A tyrosine sits midway along a strand of the target, a GIY-YIG domain-containing protein from Alphaproteobacteria, and a 120-residue nanobody is modelled against it. Every structure and binding effect described here is predicted by computer, not measured.

Target sequence: MLVFSRQPRGRNRSNLDLSQLQRRGQNFVYIIGSNDGGIWRSYVGWTIDLEARLDAHNTGKGAKSTRGRHWQLLYAEKHPTRGEAMSREWHLKRDRIFRKAVLPT

Starting nanobody, numbered sequentially along the chain: EVQLVESGGGLVQAGGSLRLSCAASGFTGSFNQVTWYRQAPGKEREWVAAILRSGNTLYADSVKGRFTISRDNSKNTVYLQMNSLKPEDTAVYYCNVQLYTSSGRLSEYWGQGTQVTVSS

In silico complex, binder last:
Amino acid sequence: MLVFSRQPRGRNRSNLDLSQLQRRGQNFVYIIGSNDGGIWRSYVGWTIDLEARLDAHNTGKGAKSTRGRHWQLLYAEKHPTRGEAMSREWHLKRDRIFRKAVLPT
Amino acid sequence: EVQLVESGGGLVQAGGSLRLSCAASGFTGSFNQVTWYRQAPGKEREWVAAILRSGNTLYADSVKGRFTISRDNSKNTVYLQMNSLKPEDTAVYYCNVQLYTSSGRLSEYWGQGTQVTVSS
């Protein structure tokens, strides 16, 4: 269900709003990690745009708990619906074994 | 351009083994994550296994102990060794490759899928 981006596109004056949709079919559950002094911290989230969300975490616009750290993407999985992604995020946040397995050793 | 070629699928008796391959070519950069998904007729696509940049591996509960994901960096190929196959493993298996480029862009690629059929 993943979409590969292609650039560029031609101009038109039609209100082909379809060129601006696109984000609704991409539902990611992700784990980002930050290493500070040799100690890893992780954060689990969901998003429709991984790159934008990672940038938000790294510029202090993501979540209060991620402020002030540098984050890198450690894991991502895609789900066909928002509901599935949100449900998976909820469970993954609480899956200590999975989260530990994601961290670099 | 990046191309993914999946192979290794086929018809196998229950209890048998198959090894799927996902070979990538035409890219510069490094894998961030390679993930196998599968989809049986009439069902939603299901996450199966992943191998991370670190080399760490992750498995769905339904395949733990039977499937092993591995990577051969010299061939840019990821394998899914499937042992003790069951009829419920019958599906089209897709590999999904995430690349994290030096420019910070995350790109994802899918293979066309390879059929696995496990008969009883």

That tyrosine is Y75. The nanobody's Q33, L52 and L58 rest against it, and its W47 forms a hydrogen bond to it. Each round mutates the nanobody and compares the result with the current lead, initially this starting design.

Problem. S107 in CDR3 makes no steady contact with the target. Does S107W confer improved recognition?

Solution. Yes, predicted recognition improves, and S107W enters the lead. The tryptophan has no steady partner either, but the pose shifts: the nanobody's E44 meets target E84, and its Y100 hydrogen-bonds to the backbone of target L74. The benefit may be indirect.

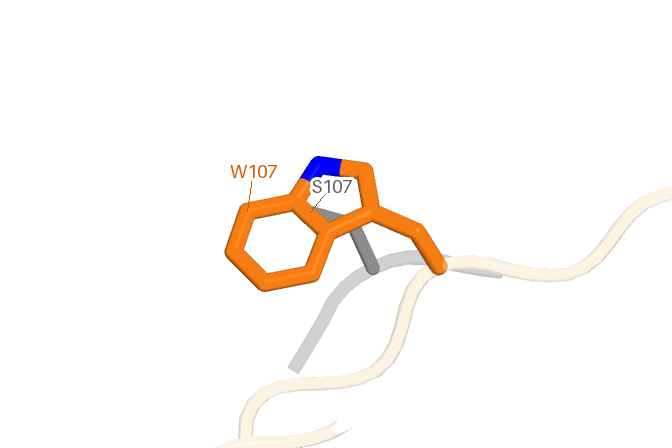
S107W has no target residue near enough to draw; close-ups show the old side chain in gray, the new in orange and target residues in blue. Only one of the repeated predictions is pictured each time, with dashes for its possible hydrogen bonds; a bond that most other predictions lack is treated as absent in the text.

Problem. L58 in CDR2 lies against target Y75, F98 and V102. Does L58M compromise binding relative to the current lead?

Solution. Yes, predicted binding is far worse, and no reliable pose emerges. Methionine is also hydrophobic, but this patch may need leucine's compact, branched shape.

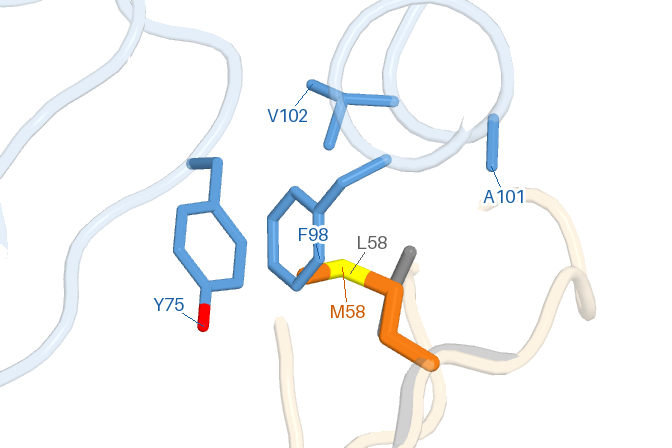
L58M is overlaid on the lead's pose beside target Y75, F98, A101 and V102.

Problem. G104 in CDR3 only grazes target L50, E51, L54 and L73. The G104M variant and the current lead bind about equally: true or false?

Solution. False; the variant is predicted to bind worse. Methionine reaches target W71, Q72 and L73, and the nanobody's W107 meets target S5, but the shifted pose loses the E44 contact and Y100's hydrogen bond. Accommodating the long side chain may cost more than it gains.

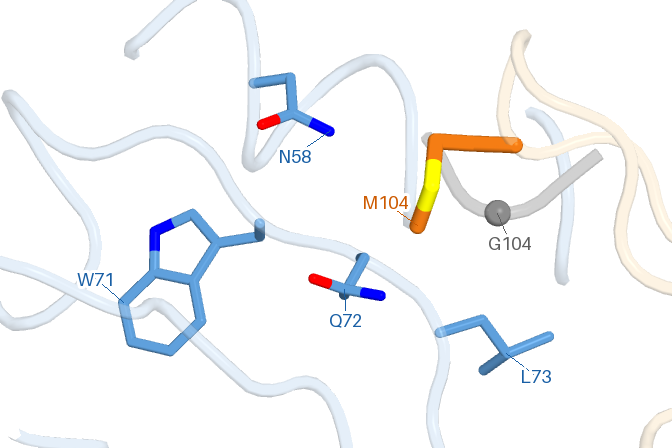
G104M is shown in the new pose with target N58, W71, Q72 and L73.

Problem. Return to the nanobody's L58, on target Y75, F98 and V102. Estimate whether L58K improves, impairs or maintains binding.

Solution. It likely impairs binding severely, and the complex cannot be modelled with confidence. Lysine lacks leucine's branching and would bring a charge into a greasy patch.

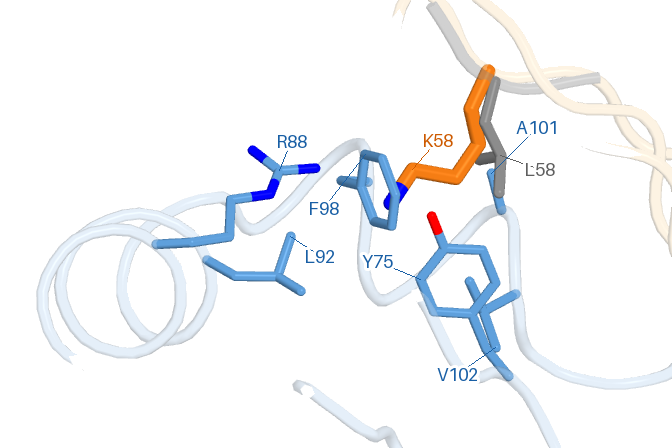
L58K is overlaid on the lead's pose near target Y75, F98, A101 and V102.

Problem. Does L58W, replacing the same leucine on the same patch, confer improved recognition?

Solution. No, predicted recognition worsens sharply, again without a trustworthy pose. The large ring probably does not fit. Taken with methionine and lysine, this suggests that shape matters here as well as hydrophobicity.

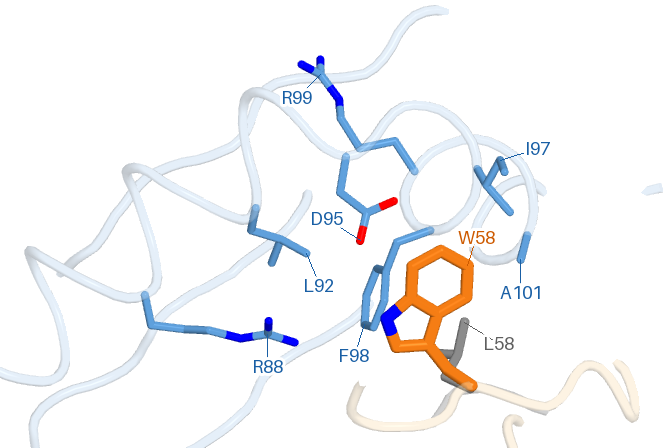
L58W is overlaid on the lead's pose near target R88, L92, F98 and A101.

Problem. The nanobody's G104 still sits loosely by target L50, E51, L54 and L73. Does G104D compromise binding?

Solution. Yes, heavily in the prediction, which finds no dependable pose. A negative charge is probably unwelcome among leucines and beside the acidic E51.

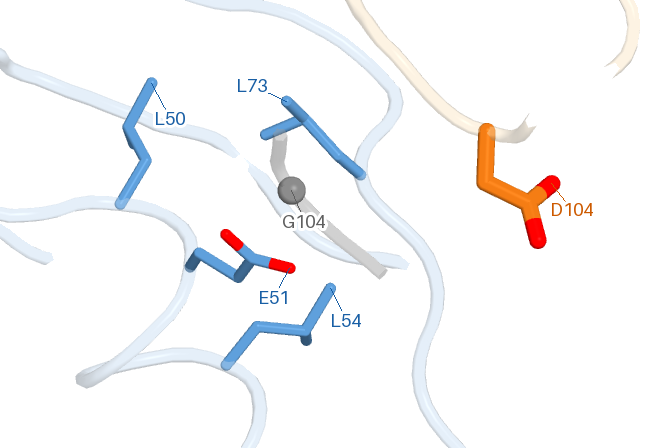
G104D is overlaid on the lead's pose with target L50, E51, L54 and L73.

Problem. S102 in CDR3 brushes target L54, W71, Q72 and L73. The S102R variant binds about as well as the current lead: true or false?

Solution. True, the two are predicted to bind about equally. Arginine settles against target Q72 as the pose shifts, but forms no salt bridge and apparently adds little. The lead keeps serine.

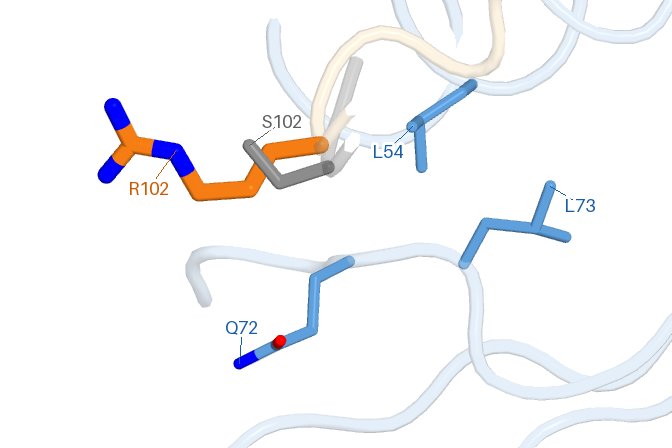
S102R is shown with target L54, Q72 and L73.

Problem. Y100 in CDR3 rests on target L73 and L74 and hydrogen-bonds to the L74 backbone. Estimate the effect of Y100W on binding.

Solution. Binding likely improves, and Y100W joins S107W in the lead. In an adjusted pose, tryptophan hydrogen-bonds to the backbone of target L73 and covers L73, L74 and Y75. Its broader ring plausibly suits this hydrophobic stretch while still offering a hydrogen-bond donor.

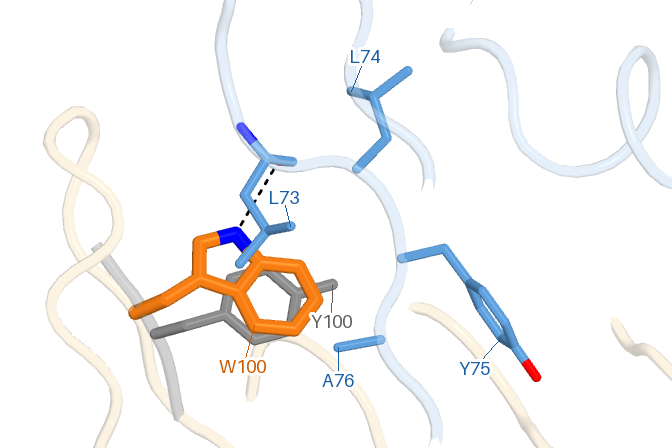
Y100W is shown with target L73, L74, Y75 and A76.

Problem. N56 in CDR2 hydrogen-bonds to the backbone of target A101. Does N56F confer improved recognition?

Solution. No, predicted recognition is much worse. Phenylalanine touches A101 but cannot make the hydrogen bond, and as the pose moves, the nanobody's W47 loses its hold on target Y75 and F98. The small polar residue may help keep this side of the interface aligned.

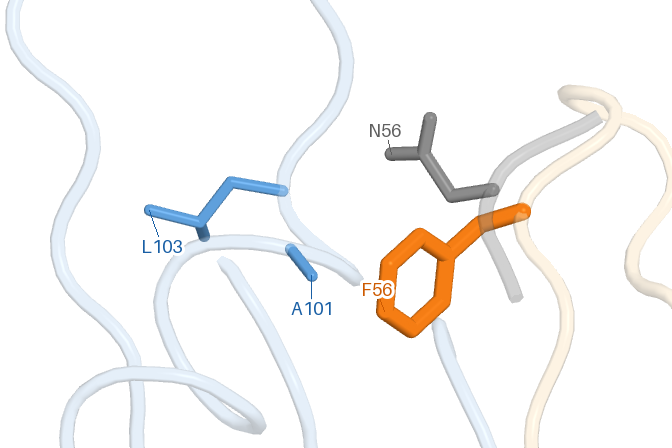
N56F is shown with target A101 and L103.

Problem. In the current lead, G104 makes only glancing contact with target L50, E51 and L54. Does G104N compromise binding?

Solution. No, it is a predicted improvement and is carried forward. Asparagine nestles against target L54 and Q72 and hydrogen-bonds to the backbones of W71 and L73. The pose shifts, and the nanobody's R105 gains a salt bridge to target D55, L106 a backbone hydrogen bond to E51, and W110 a contact with K78, although W100 leaves Y75. A short, neutral amide seems to fit where methionine is too long and aspartate is charged, though those two were tried before Y100W.

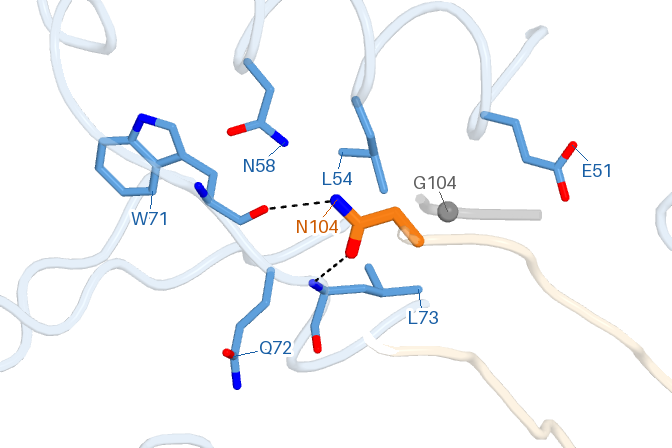
G104N is shown with target E51, L54, W71, Q72 and L73.

Problem. Y109 in CDR3 has no lasting contact with the target. The Y109N variant and the current lead bind about equally: true or false?

Solution. True, according to the prediction. Asparagine finds no partner either, and although the shifted pose separates the nanobody's E108 from target F28, this appears to matter little. The lead keeps tyrosine.

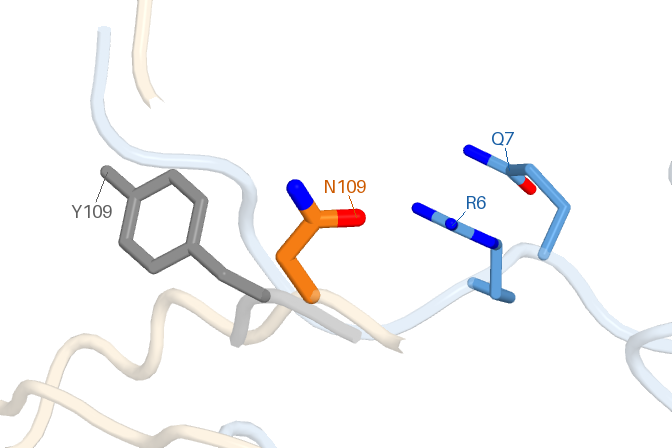
Y109N is shown with target R6 and Q7.

Problem. The nanobody's W100 lies on target L73 and L74 and hydrogen-bonds to the L73 backbone. Estimate the effect of W100N on binding.

Solution. It likely impairs binding greatly. Asparagine holds no steady contact, and in the altered pose the nanobody's N104 loses target W71, Q72 and L73, while N56 gains only some packing on A101. The large ring probably braces the loop so that N104 can reach the strand.

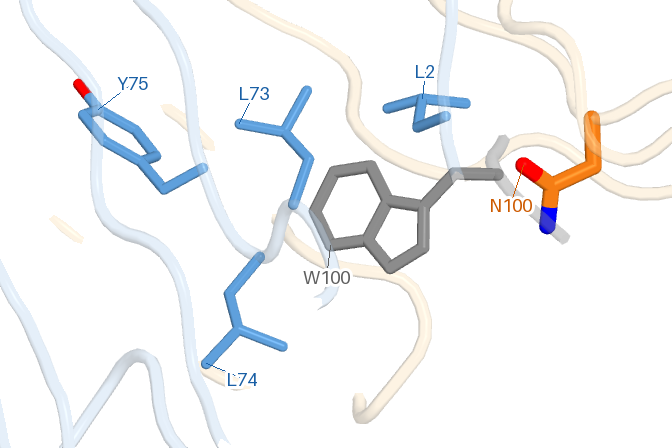
W100N is shown with target L73, L74 and Y75.

Problem. L52 in CDR2 sits against target V102. Does L52Y confer improved recognition?

Solution. No, predicted recognition falls steeply, with no credible pose. Tyrosine is longer and carries a polar tip, so it may crowd the hydrophobic patch.

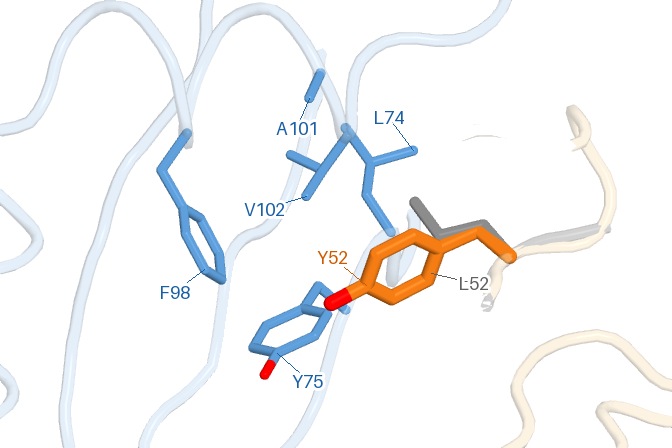
L52Y is overlaid on the lead's pose near target Y75, F98, A101 and V102.

Problem. A50 in CDR2 only just reaches target Y75. Does A50Y compromise binding?

Solution. Yes, predicted binding is far worse, and the nanobody cannot be placed reliably. A light contact need not mean spare room: alanine may suit this spot because it leaves space for the target's ring.

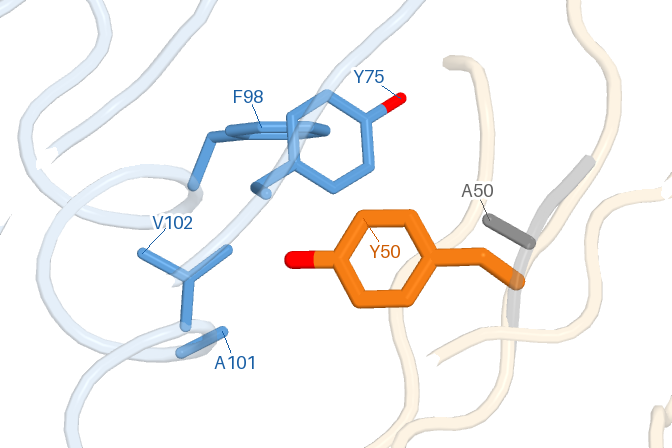
A50Y is shown with target Y75, F98, A101 and V102.

Problem. R105 in CDR3 leans on target E51 and forms a salt bridge with D55. The R105G variant binds about as well as the current lead: true or false?

Solution. False; it is predicted to bind far worse. Glycine hardly reaches E51 and has no charge for D55. The pose shifts, breaking the hydrogen bonds of the nanobody's W100 and L106 and the contact of W110. New interactions, including a salt bridge from its E44 to target R24, do not compensate. Arginine probably tethers CDR3 to this acidic helix, and glycine may also loosen the loop.

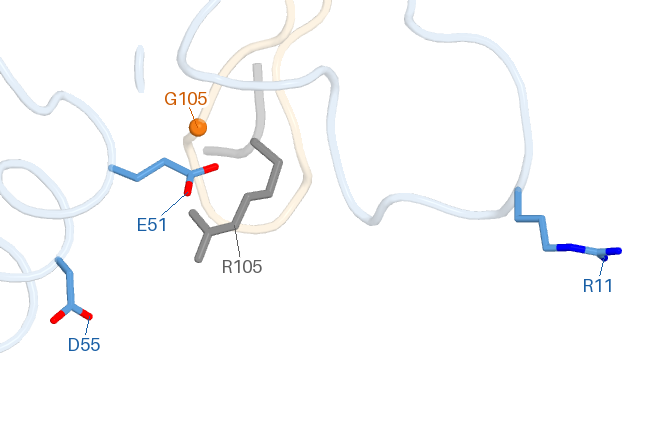
R105G is shown with target R11, E51 and D55.

Problem. The nanobody's W100, on target L73 and L74 and bonded to the L73 backbone, now has N104 nearby. Estimate the effect of the reversion W100Y on binding.

Solution. It likely impairs binding, though less than asparagine does. Tyrosine covers target L73, L74 and Y75, but its hydrogen bond goes to the A76 backbone. The shifted pose adds contacts for the nanobody's L52, Q98 and L106 and parts E108 from target F28, so the contacts alone do not explain the decline. Tryptophan is favored both with and without N104.

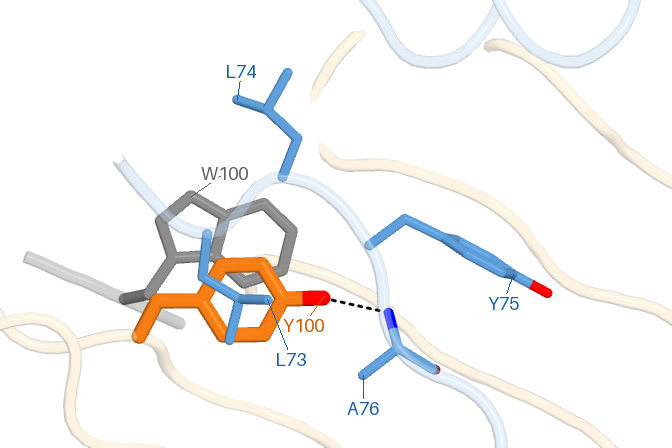
W100Y is shown with target L73, L74, Y75 and A76.

The best design is Y100W+G104N+S107W, with a confidently modelled interface and much better predicted binding than the start.

Final sequence: EVQLVESGGGLVQAGGSLRLSCAASGFTGSFNQVTWYRQAPGKEREWVAAILRSGNTLYADSVKGRFTISRDNSKNTVYLQMNSLKPEDTAVYYCNVQLWTSSNRLWEYWGQGTQVTVSS

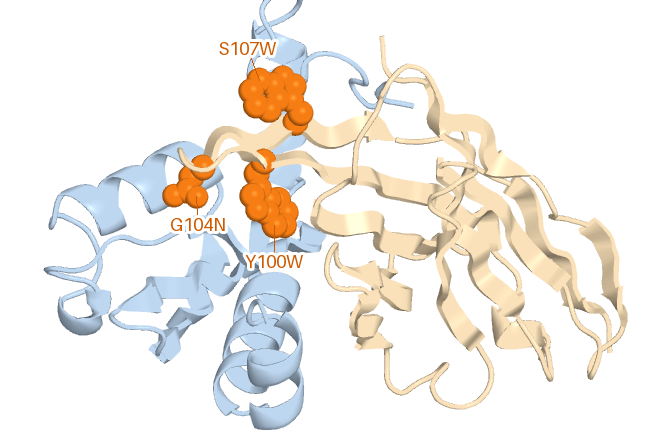
The final complex shows the target in pale blue, the nanobody in pale orange and the mutated side chains as orange spheres.

What, then, does this target want? The predictions favor a binder that hydrogen-bonds to its backbone from W71 to K78. In CDR3, that means a large aromatic donor at 100, preferably tryptophan, and a short, neutral amide at 104. The nanobody's Q33 and Y37 continue the bonding at target A76 and K78, and W47 bonds to Y75, though none of these is tested by mutation.

On one flank, the target's acidic E51 and D55 favor arginine at binder position 105. On the other, the patch of Y75, F98 and V102 favors leucines at 52 and 58, a small residue at 50, and asparagine at 56 to reach the A101 backbone. Tryptophan is preferred to serine at 107 and ends up against target P8, while 102 and 109 tolerate the changes tried.

The predictions argue against bulky rings at these CDR2 positions, unbranched or charged chains at 58, a long or acidic residue at 104, and shrinking the side chains at 100 or 105.